A minibinder for a bacterial DNA-deoxyinosine glycosylase

The target is a bacterial DNA-deoxyinosine glycosylase, a repair enzyme that removes deaminated adenine from DNA.

Target sequence: MHKQSFAAIISELPKTLILGSLPGDISLEVNQYYGHPRNRFWKMMFEIFETEFSEDYEIRKQLILQNKFALWDVAHSADRKGSMDVDMKNVLPNQIDELLNEYPTIDKIIFNGKKSEQLFWKYFDEKTSIEYISLPSTSPANAQFSYERLLKIWKNAII

Starting minibinder, 67 residues: MKSKEELKRRIRELQGIPEAEVEKAIRFIDAFDDDSFSIDELISIADEADGEDRDILLRIFRKLKAQ

Computed backbone of the complex, before any changes:
């Protein structure tokens, strides 16, 4: 099955780029970053920035943009054949070097999960001007990380 | 909706699944505070997992759905 990631959510002067690998099926269905109801990303971001939680996607996007975040994925598109997920096939990476050139205020990249980081290093070189931080996935499948443990780690990296 | 204990019992009764993979699915379910799940919800959560774990969990939960 062919999957395509979303356009970046980005402001004019972003500081931090958060990268996933490729959206899951629920996120694609609802057309929203981190759209699975159990994904902890949005709950954590509202709590970190001490803002009243909202399920409204436009309010969610505003929270990220106001705090100088950009959201994207490493893969622009990829194929998954059968039920096997071990290797994505025919990966086309997003033009992340071009994004970083267009938005030179970005000086931090956060990988949301190890898969994102592994995929990134397959296609992109390290830049000395950027701090790279690998964080445990906010995905509900990362069940071994409690919300409180995940929040502590993510907050420490962001603030 | 199925209780966590019913789901674990049914997973242990599945045929043709290595014990290590059964234990992985049991630990996955146990890591949640929830007392019950729909099988479709478990499938949607497993779809968010990475690599070999995703394939193992999806295979097991799809077998549960097919019962």
């Amino acid at each position: 099955m062919h999957k395509q990631s979303f356009a970046a959510i980005i402001s004019e002067l972003p500081k931090t780029l958060i990268l996933g690998s490729l959206p899951g099926d629920i996120s694609l269905e609802v057309n929203q970053y981190y759209g699975h109801p159990r994904n902890r990303f949005w709950k954590m971001m509202f709590e970190i920035f001490e803002t009243e939680f909202s399920e409204d996607y436009e309010i969610r996007k505003q929270l990220i943009l106001q705090n100088k975040f950009a959201l994207w994925d490493v893969a622009h598109s990829a194929d998954r054949k059968g039920s096997m997920d071990v290797d994505m096939k025919n990966v086309l990476p997003n033009q992340i070097d071009e994004l970083l050139n267009e938005y030179p205020t970005i000086d931090k990249i956060i990988f949301n999960g190890k898969k994102s980081e592994q995929l990134f290093w397959k296609y992109f070189d390290e830049k000395t001007s950027i701090e790279y931080i690998s964080l445990p996935s906010t995905s509900p499948a990362n069940a071994q990380f409690s919300y409180e443990r995940l929040l502590k780690i993510w907050k420490n990296a962001i603030i | 909706m199925k209780s966590k204990e019913e789901l674990k019992r049914r997973i242990r009764e599945l045929q043709g699944i290595p014990e290590a993979e059964v234990e992985k699915a049991i630990r996955f379910i146990d890591a949640f505070d929830d007392d019950s799940f729909s099988i479709d919800e478990l499938i949607s959560i497993a779809d968010e997992a990475d690599g070999e774990d995703r394939d193992i969990l999806l295979r097991i939960f799809r077998k549960l759905k097919a019962q």

The site consists mostly of loops. It includes the target's His36 and Arg38, a small nonpolar patch formed by Pro140, Ala141 and Ala143, and a mixed stretch from Arg80 to Asp87, along with the helical residues Asp25, Ile26 and Lys115. The starting binder meets it chiefly through helix 3, assisted by helices 2 and 4 and the connecting loops. All structures and shifts in binding described here are a model's predictions, not experimental observations.

Round 1. With E41R in helix 3 and E52P in helix 4, computed binding goes down sharply. The binder's Glu41 forms a salt bridge with target Arg38, whereas its Glu52 has no stable contact. Arginine may repel Arg38 and proline may distort the helix, but the model finds no reliable complex to inspect.

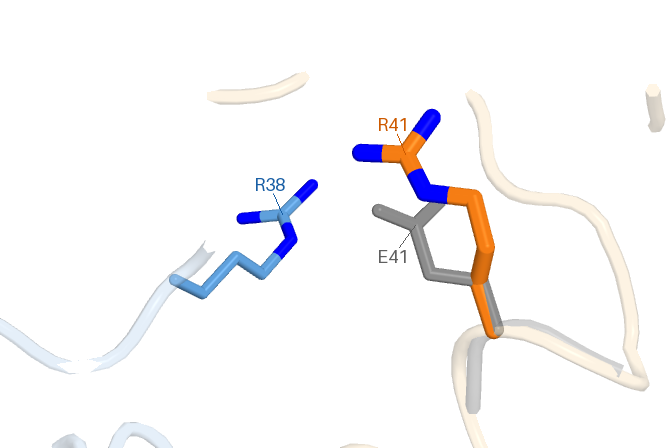
E41R beside target Arg38, overlaid on the earlier pose, with the old side chain gray, the new one orange and the target blue. Each close-up shows one of several predicted models, with close polar atoms joined by dashes; some don't hold up in repeat predictions, and the text doesn't count them.

Round 2. K24Q, in helix 2, makes the design more likely to bind, by the model. Neither lysine nor glutamine keeps a steady hold on the target, so the contacts leave the gain unexplained. This variant becomes the best design so far.

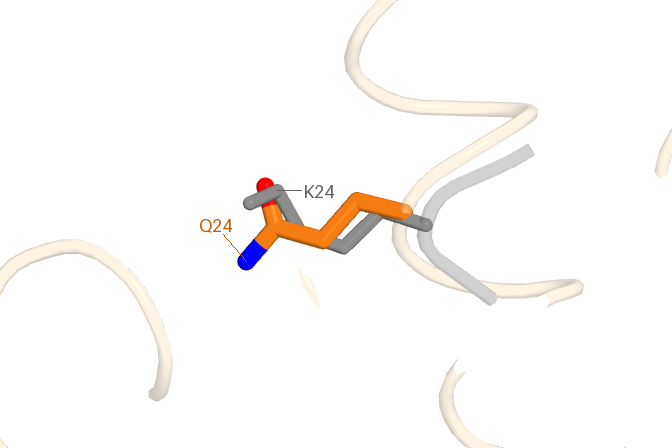
K24Q, with no target residue near enough to draw.

Round 3. The loop change D34E sends computed binding down. The salt bridge to target Arg38 survives, and the binder's Asp55 gains a hydrogen bond to the backbone of target Asp85. The contacts offer no clear cause, though the longer glutamate may cost more to hold in place. Asp34 stays.

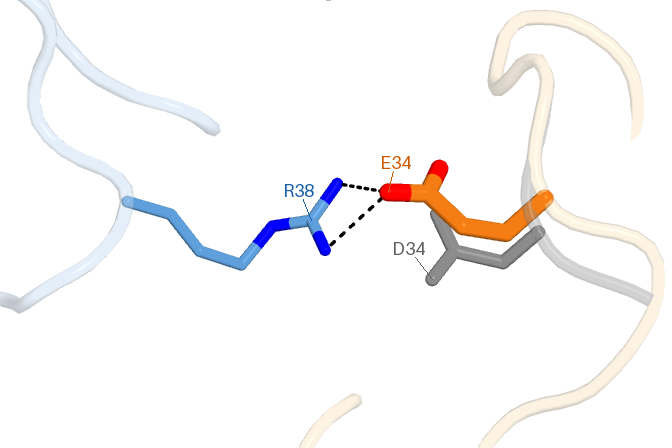
D34E beside target Arg38.

Round 4. F28Y, F32Y, G51K and D55N together leave the design far less likely to bind, by the model, which can no longer place it reliably. Beforehand, the binder's Phe28 and Phe32 rest against target Ala141 and Ala143, Gly51 has no steady partner, and Asp55 lies against target Asp85 and Val86, hydrogen-bonding to the latter's backbone. Tyrosine hydroxyls may suit the alanine patch poorly, but any of the four changes could be responsible.

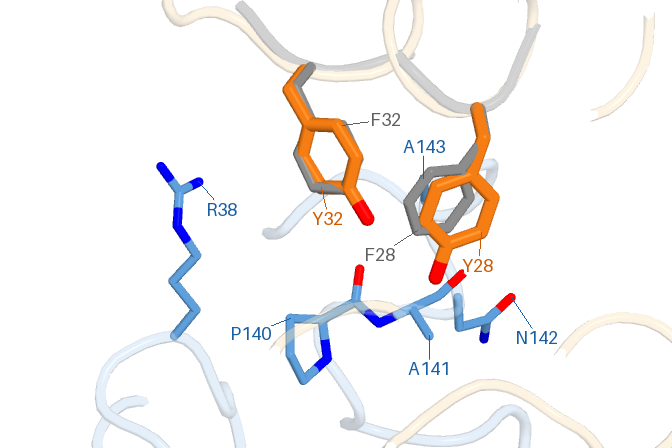
F32Y and F28Y overlaid on the earlier pose, near target Arg38, Pro140, Ala141 and Ala143.

Round 5. After R27I in helix 2, computed binding is about the same. Neither side chain engages the target consistently, which may be why losing the charge matters little. The change is not kept.

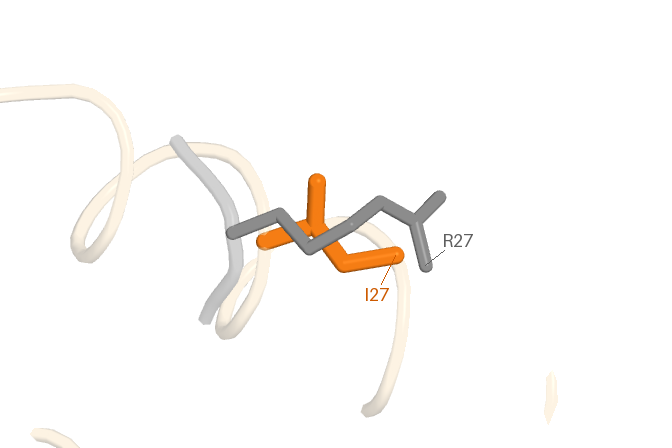
R27I, with no target residue within drawing range.

Round 6. Two loop changes, F32D and A49N, bring computed binding down steeply. The binder's Phe32 covers target Ala143, and its Ala49 just grazes target Ser139 and Ala141. The variant has no dependable placement, perhaps because polar groups must shed water to approach this largely nonpolar surface.

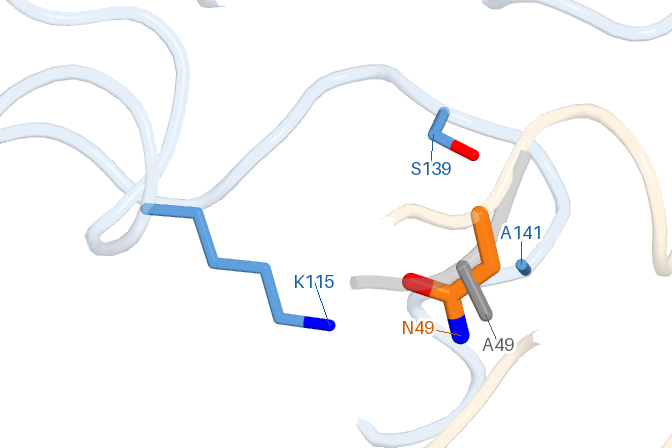
A49N near target Lys115, Ser139 and Ala141.

Round 7. Tried alone, E41R makes the design much less likely to bind, by the model. No credible complex remains, so this change can do the damage without the proline of round 1. The likely cause is a positive charge facing target Arg38 where a salt bridge used to be.

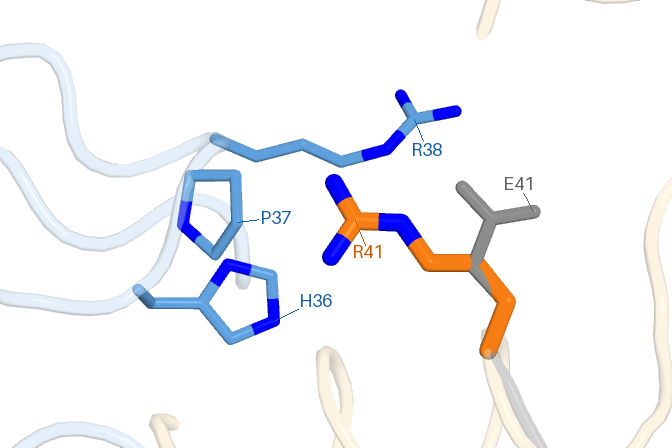
E41R overlaid on the earlier pose, with target His36, Pro37 and Arg38.

Round 8. When F28Y is paired with I45D, computed binding goes far down. The binder's Ile45, in helix 3, nestles among target Arg38, Pro140 and Ala141, and its Phe28 also touches Ala141. The variant's position is uncertain. Burying a carboxylate here is probably costly even near an arginine, although the tyrosine may contribute.

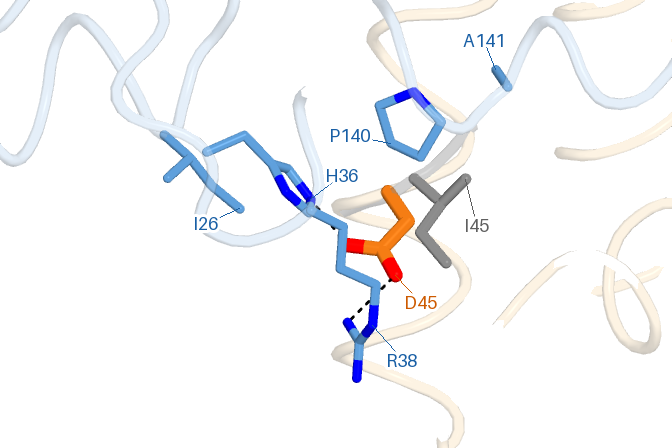
I45D among target Ile26, His36, Arg38, Pro140 and Ala141.

Round 9. With F37M and I45Q, the design is far less likely to bind, by the model, and finds no settled orientation. The binder's loop residue Phe37 only brushes target Arg38, so suspicion falls more on losing the well-packed Ile45. Even an uncharged polar group may be unwelcome there, though neither change is isolated.

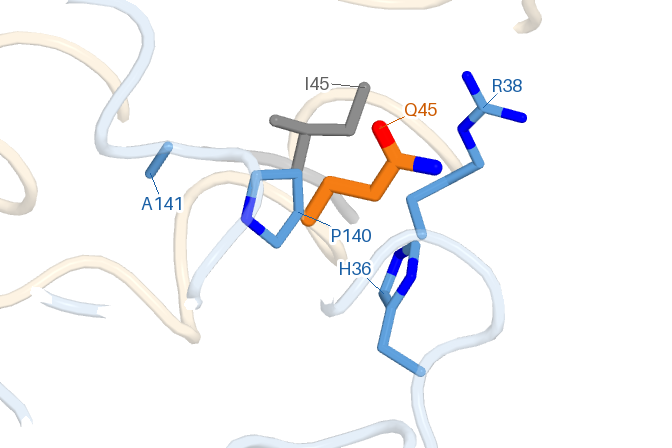
I45Q among target His36, Arg38, Pro140 and Ala141.

Round 10. A31V, D47N, A49F and D50W take computed binding down by a wide margin. The binder's Asp47 hydrogen-bonds to the backbone of target Asp25, despite their like charges, and forms a salt bridge with target Arg80 that asparagine cannot make. The other changes add bulk where binder Ala31 meets target Ala143, Ala49 skims Ser139 and Ala141, and Asp50 meets Lys115. Crowding and lost charge pairing are both plausible, but no trustworthy structure emerges to distinguish them.

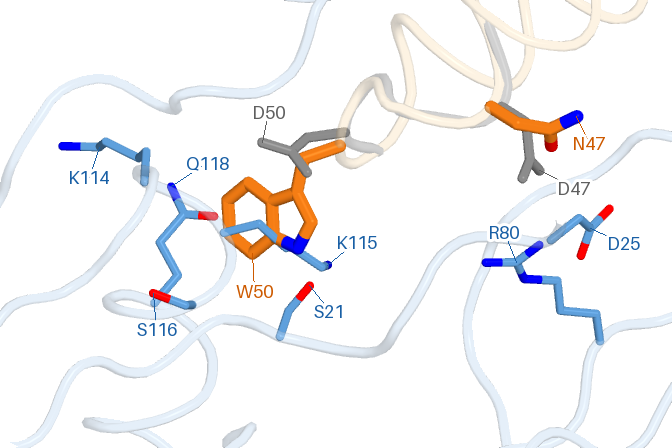
D50W and D47N overlaid on the earlier pose, near target Asp25, Arg80, Lys114 and Lys115.

Round 11. G51I, in the loop before helix 4, drives computed binding far down. The glycine has no lasting target contact, so lost interactions do not explain why the variant cannot be placed. The turn may need glycine's backbone freedom, or lack room for a branched side chain.

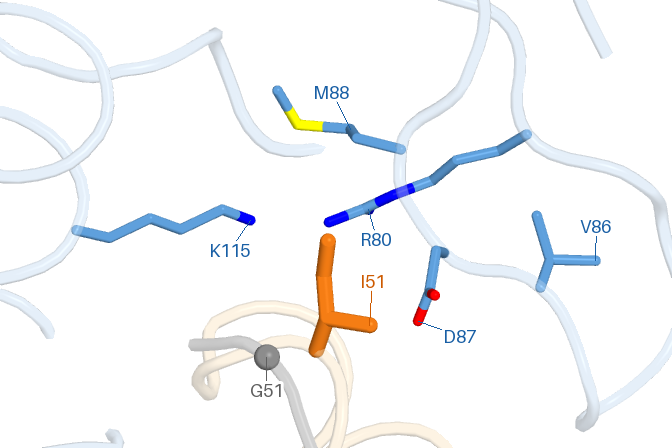
G51I near target Arg80, Val86, Asp87, Met88 and Lys115.

Round 12. E41F leaves the design less likely to bind, by the model. The salt bridge to target Arg38 gives way to ring packing against the same residue. Aromatic rings can interact favorably with arginine, which may explain why the loss is milder than with E41R.

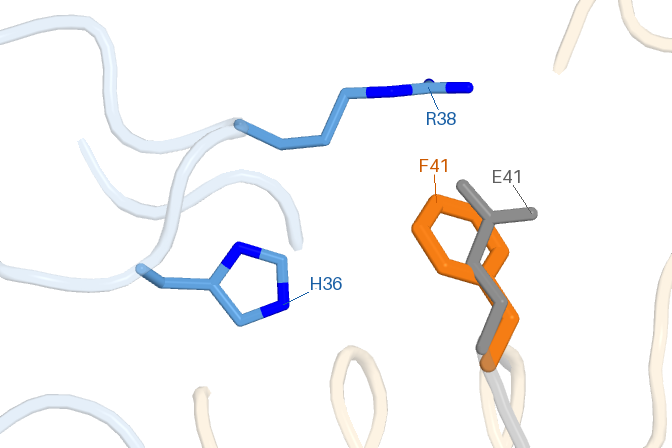
E41F beside target His36 and Arg38.

Round 13. Under F28H, E41M, D47G and E48R, computed binding goes down heavily. The binder's Glu48 lies against target His36 and Pro140, with a backbone hydrogen bond to Ser139. Reversing its charge while removing Glu41 and Asp47 strips helix 3 of acids near the target's arginines, and histidine brings polarity to target Ala141. No convincing complex forms, and the blame cannot be apportioned.

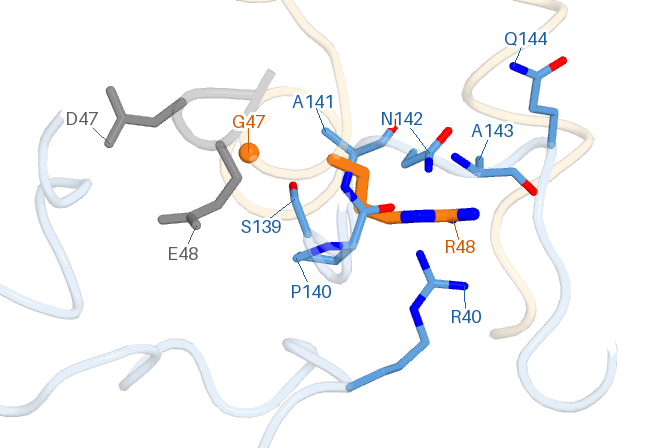
D47G and E48R overlaid on the earlier pose, with target Arg40 and Ser139 through Gln144.

Round 14. F37W and R62V move computed binding down. Tryptophan makes fuller contact with target Arg38 than phenylalanine does, but valine in helix 4 loses the contact that Arg62 makes with target Met84. Extra packing in one place need not improve the whole, and the round 2 variant remains the best design so far.

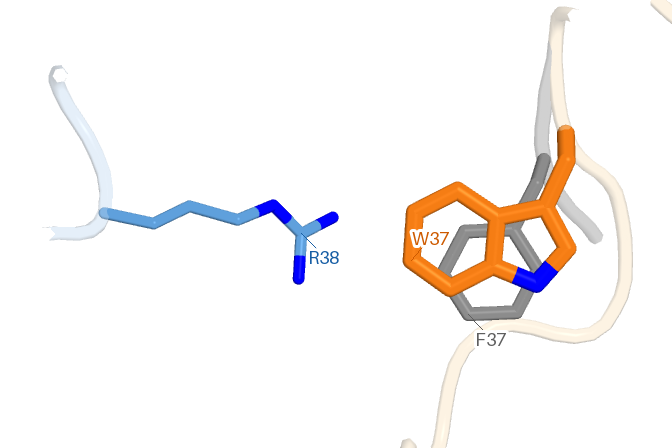
F37W beside target Arg38.

Round 15. F28L combined with E41F makes the design far more likely to bind, by the model. The binder's Leu28 still touches target Ala141, and its Phe41 lies against target Arg38. Elsewhere, binder Phe32 shifts from target Ala143 to Pro140, Glu48 gains a hydrogen bond to target Asn39, and Asp50 trades packing on target Lys115 for Gly113. Since E41F alone is unfavorable, leucine makes the difference in this background, perhaps because its smaller size lets the interface reseat. F28L is untested alone. Both changes are carried forward.

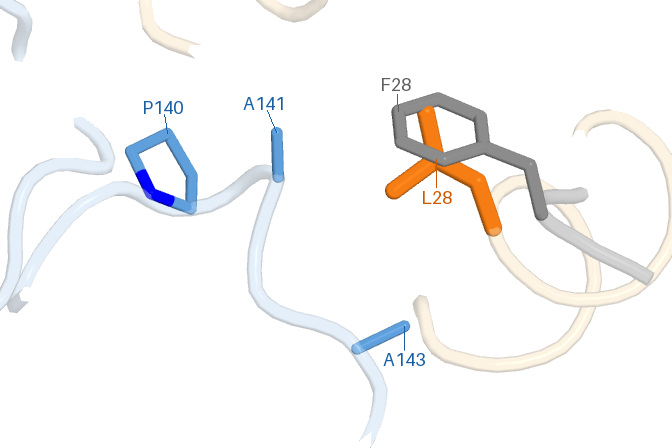
F28L near target Pro140, Ala141 and Ala143.

Round 16. With R27I, A31S, D33E and D55W, computed binding goes up. Binder position 27 still only grazes target Ala143, position 31 still rests on it, and position 33 remains without a steady partner. In helix 4, Trp55 covers target Met84 and Asp85, where aspartate met Asp85 and Val86, and the binder's Arg54 is no longer near the like-charged target Lys3. Replacing an acid near Asp85 with a ring that reaches methionine is a plausible benefit, though not an isolated one. All four changes are kept.

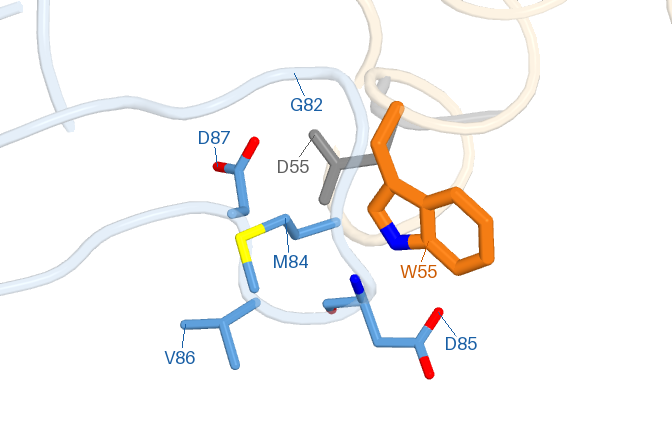
D55W near target Gly82, Met84, Asp85, Val86 and Asp87.

Round 17. R54H, in helix 4, leaves computed binding essentially unchanged. The arginine forms a salt bridge with target Asp87 but presses against the positive target Arg80. Histidine touches both and hydrogen-bonds to Asp87, so weaker attraction and relieved repulsion may cancel. Arg54 stays.

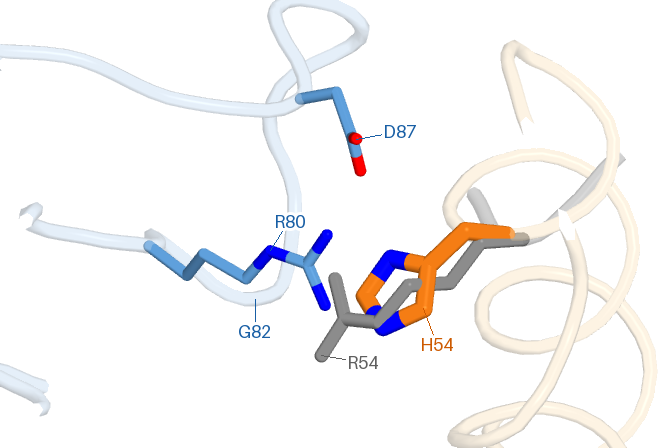
R54H near target Arg80, Gly82 and Asp87.

The best design overall comes from round 16 and carries K24Q, R27I, F28L, A31S, D33E, E41F and D55W. Its computed binding is far above that of the start, and its interface is predicted with confidence.

Final sequence: MKSKEELKRRIRELQGIPEAEVEQAIILIDSFEDDSFSIDFLISIADEADGEDRWILLRIFRKLKAQ

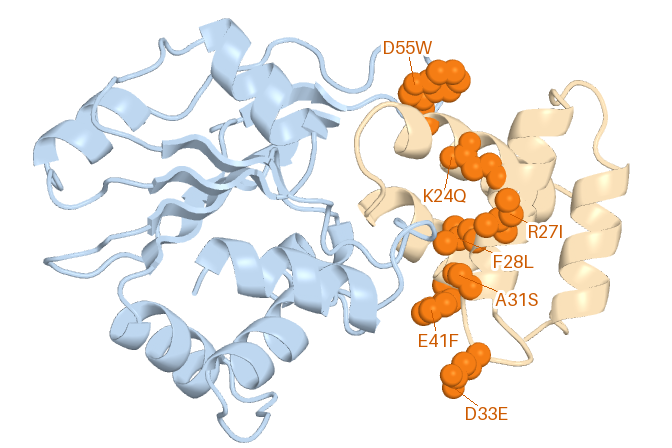
The final complex, with the target pale blue, the binder pale orange and side chains that differ from the start as orange spheres.

The predictions favor nonpolar cover for the target's Pro140 and Ala141, supplied by binder Leu28, Phe32 and Ile45, with a small residue at position 31 against target Ala143. At target Arg38 they favor the short acid Asp34 and, when Leu28 accompanies it, Phe41; with Phe28, glutamate does better at position 41. The binder's Ser44, Asp47, Glu48 and Asp50 supply hydrogen bonds, while on helix 4 arginine or histidine at position 54 meets target Asp87 and the broad ring of Trp55 meets target Met84. The clearest things to avoid are arginine at position 41 and isoleucine in place of Gly51. On the weaker evidence of combined changes, the predictions also disfavor polar residues at positions 32 and 45, added bulk at 49 and 50, and wholesale removal of the acids on helix 3.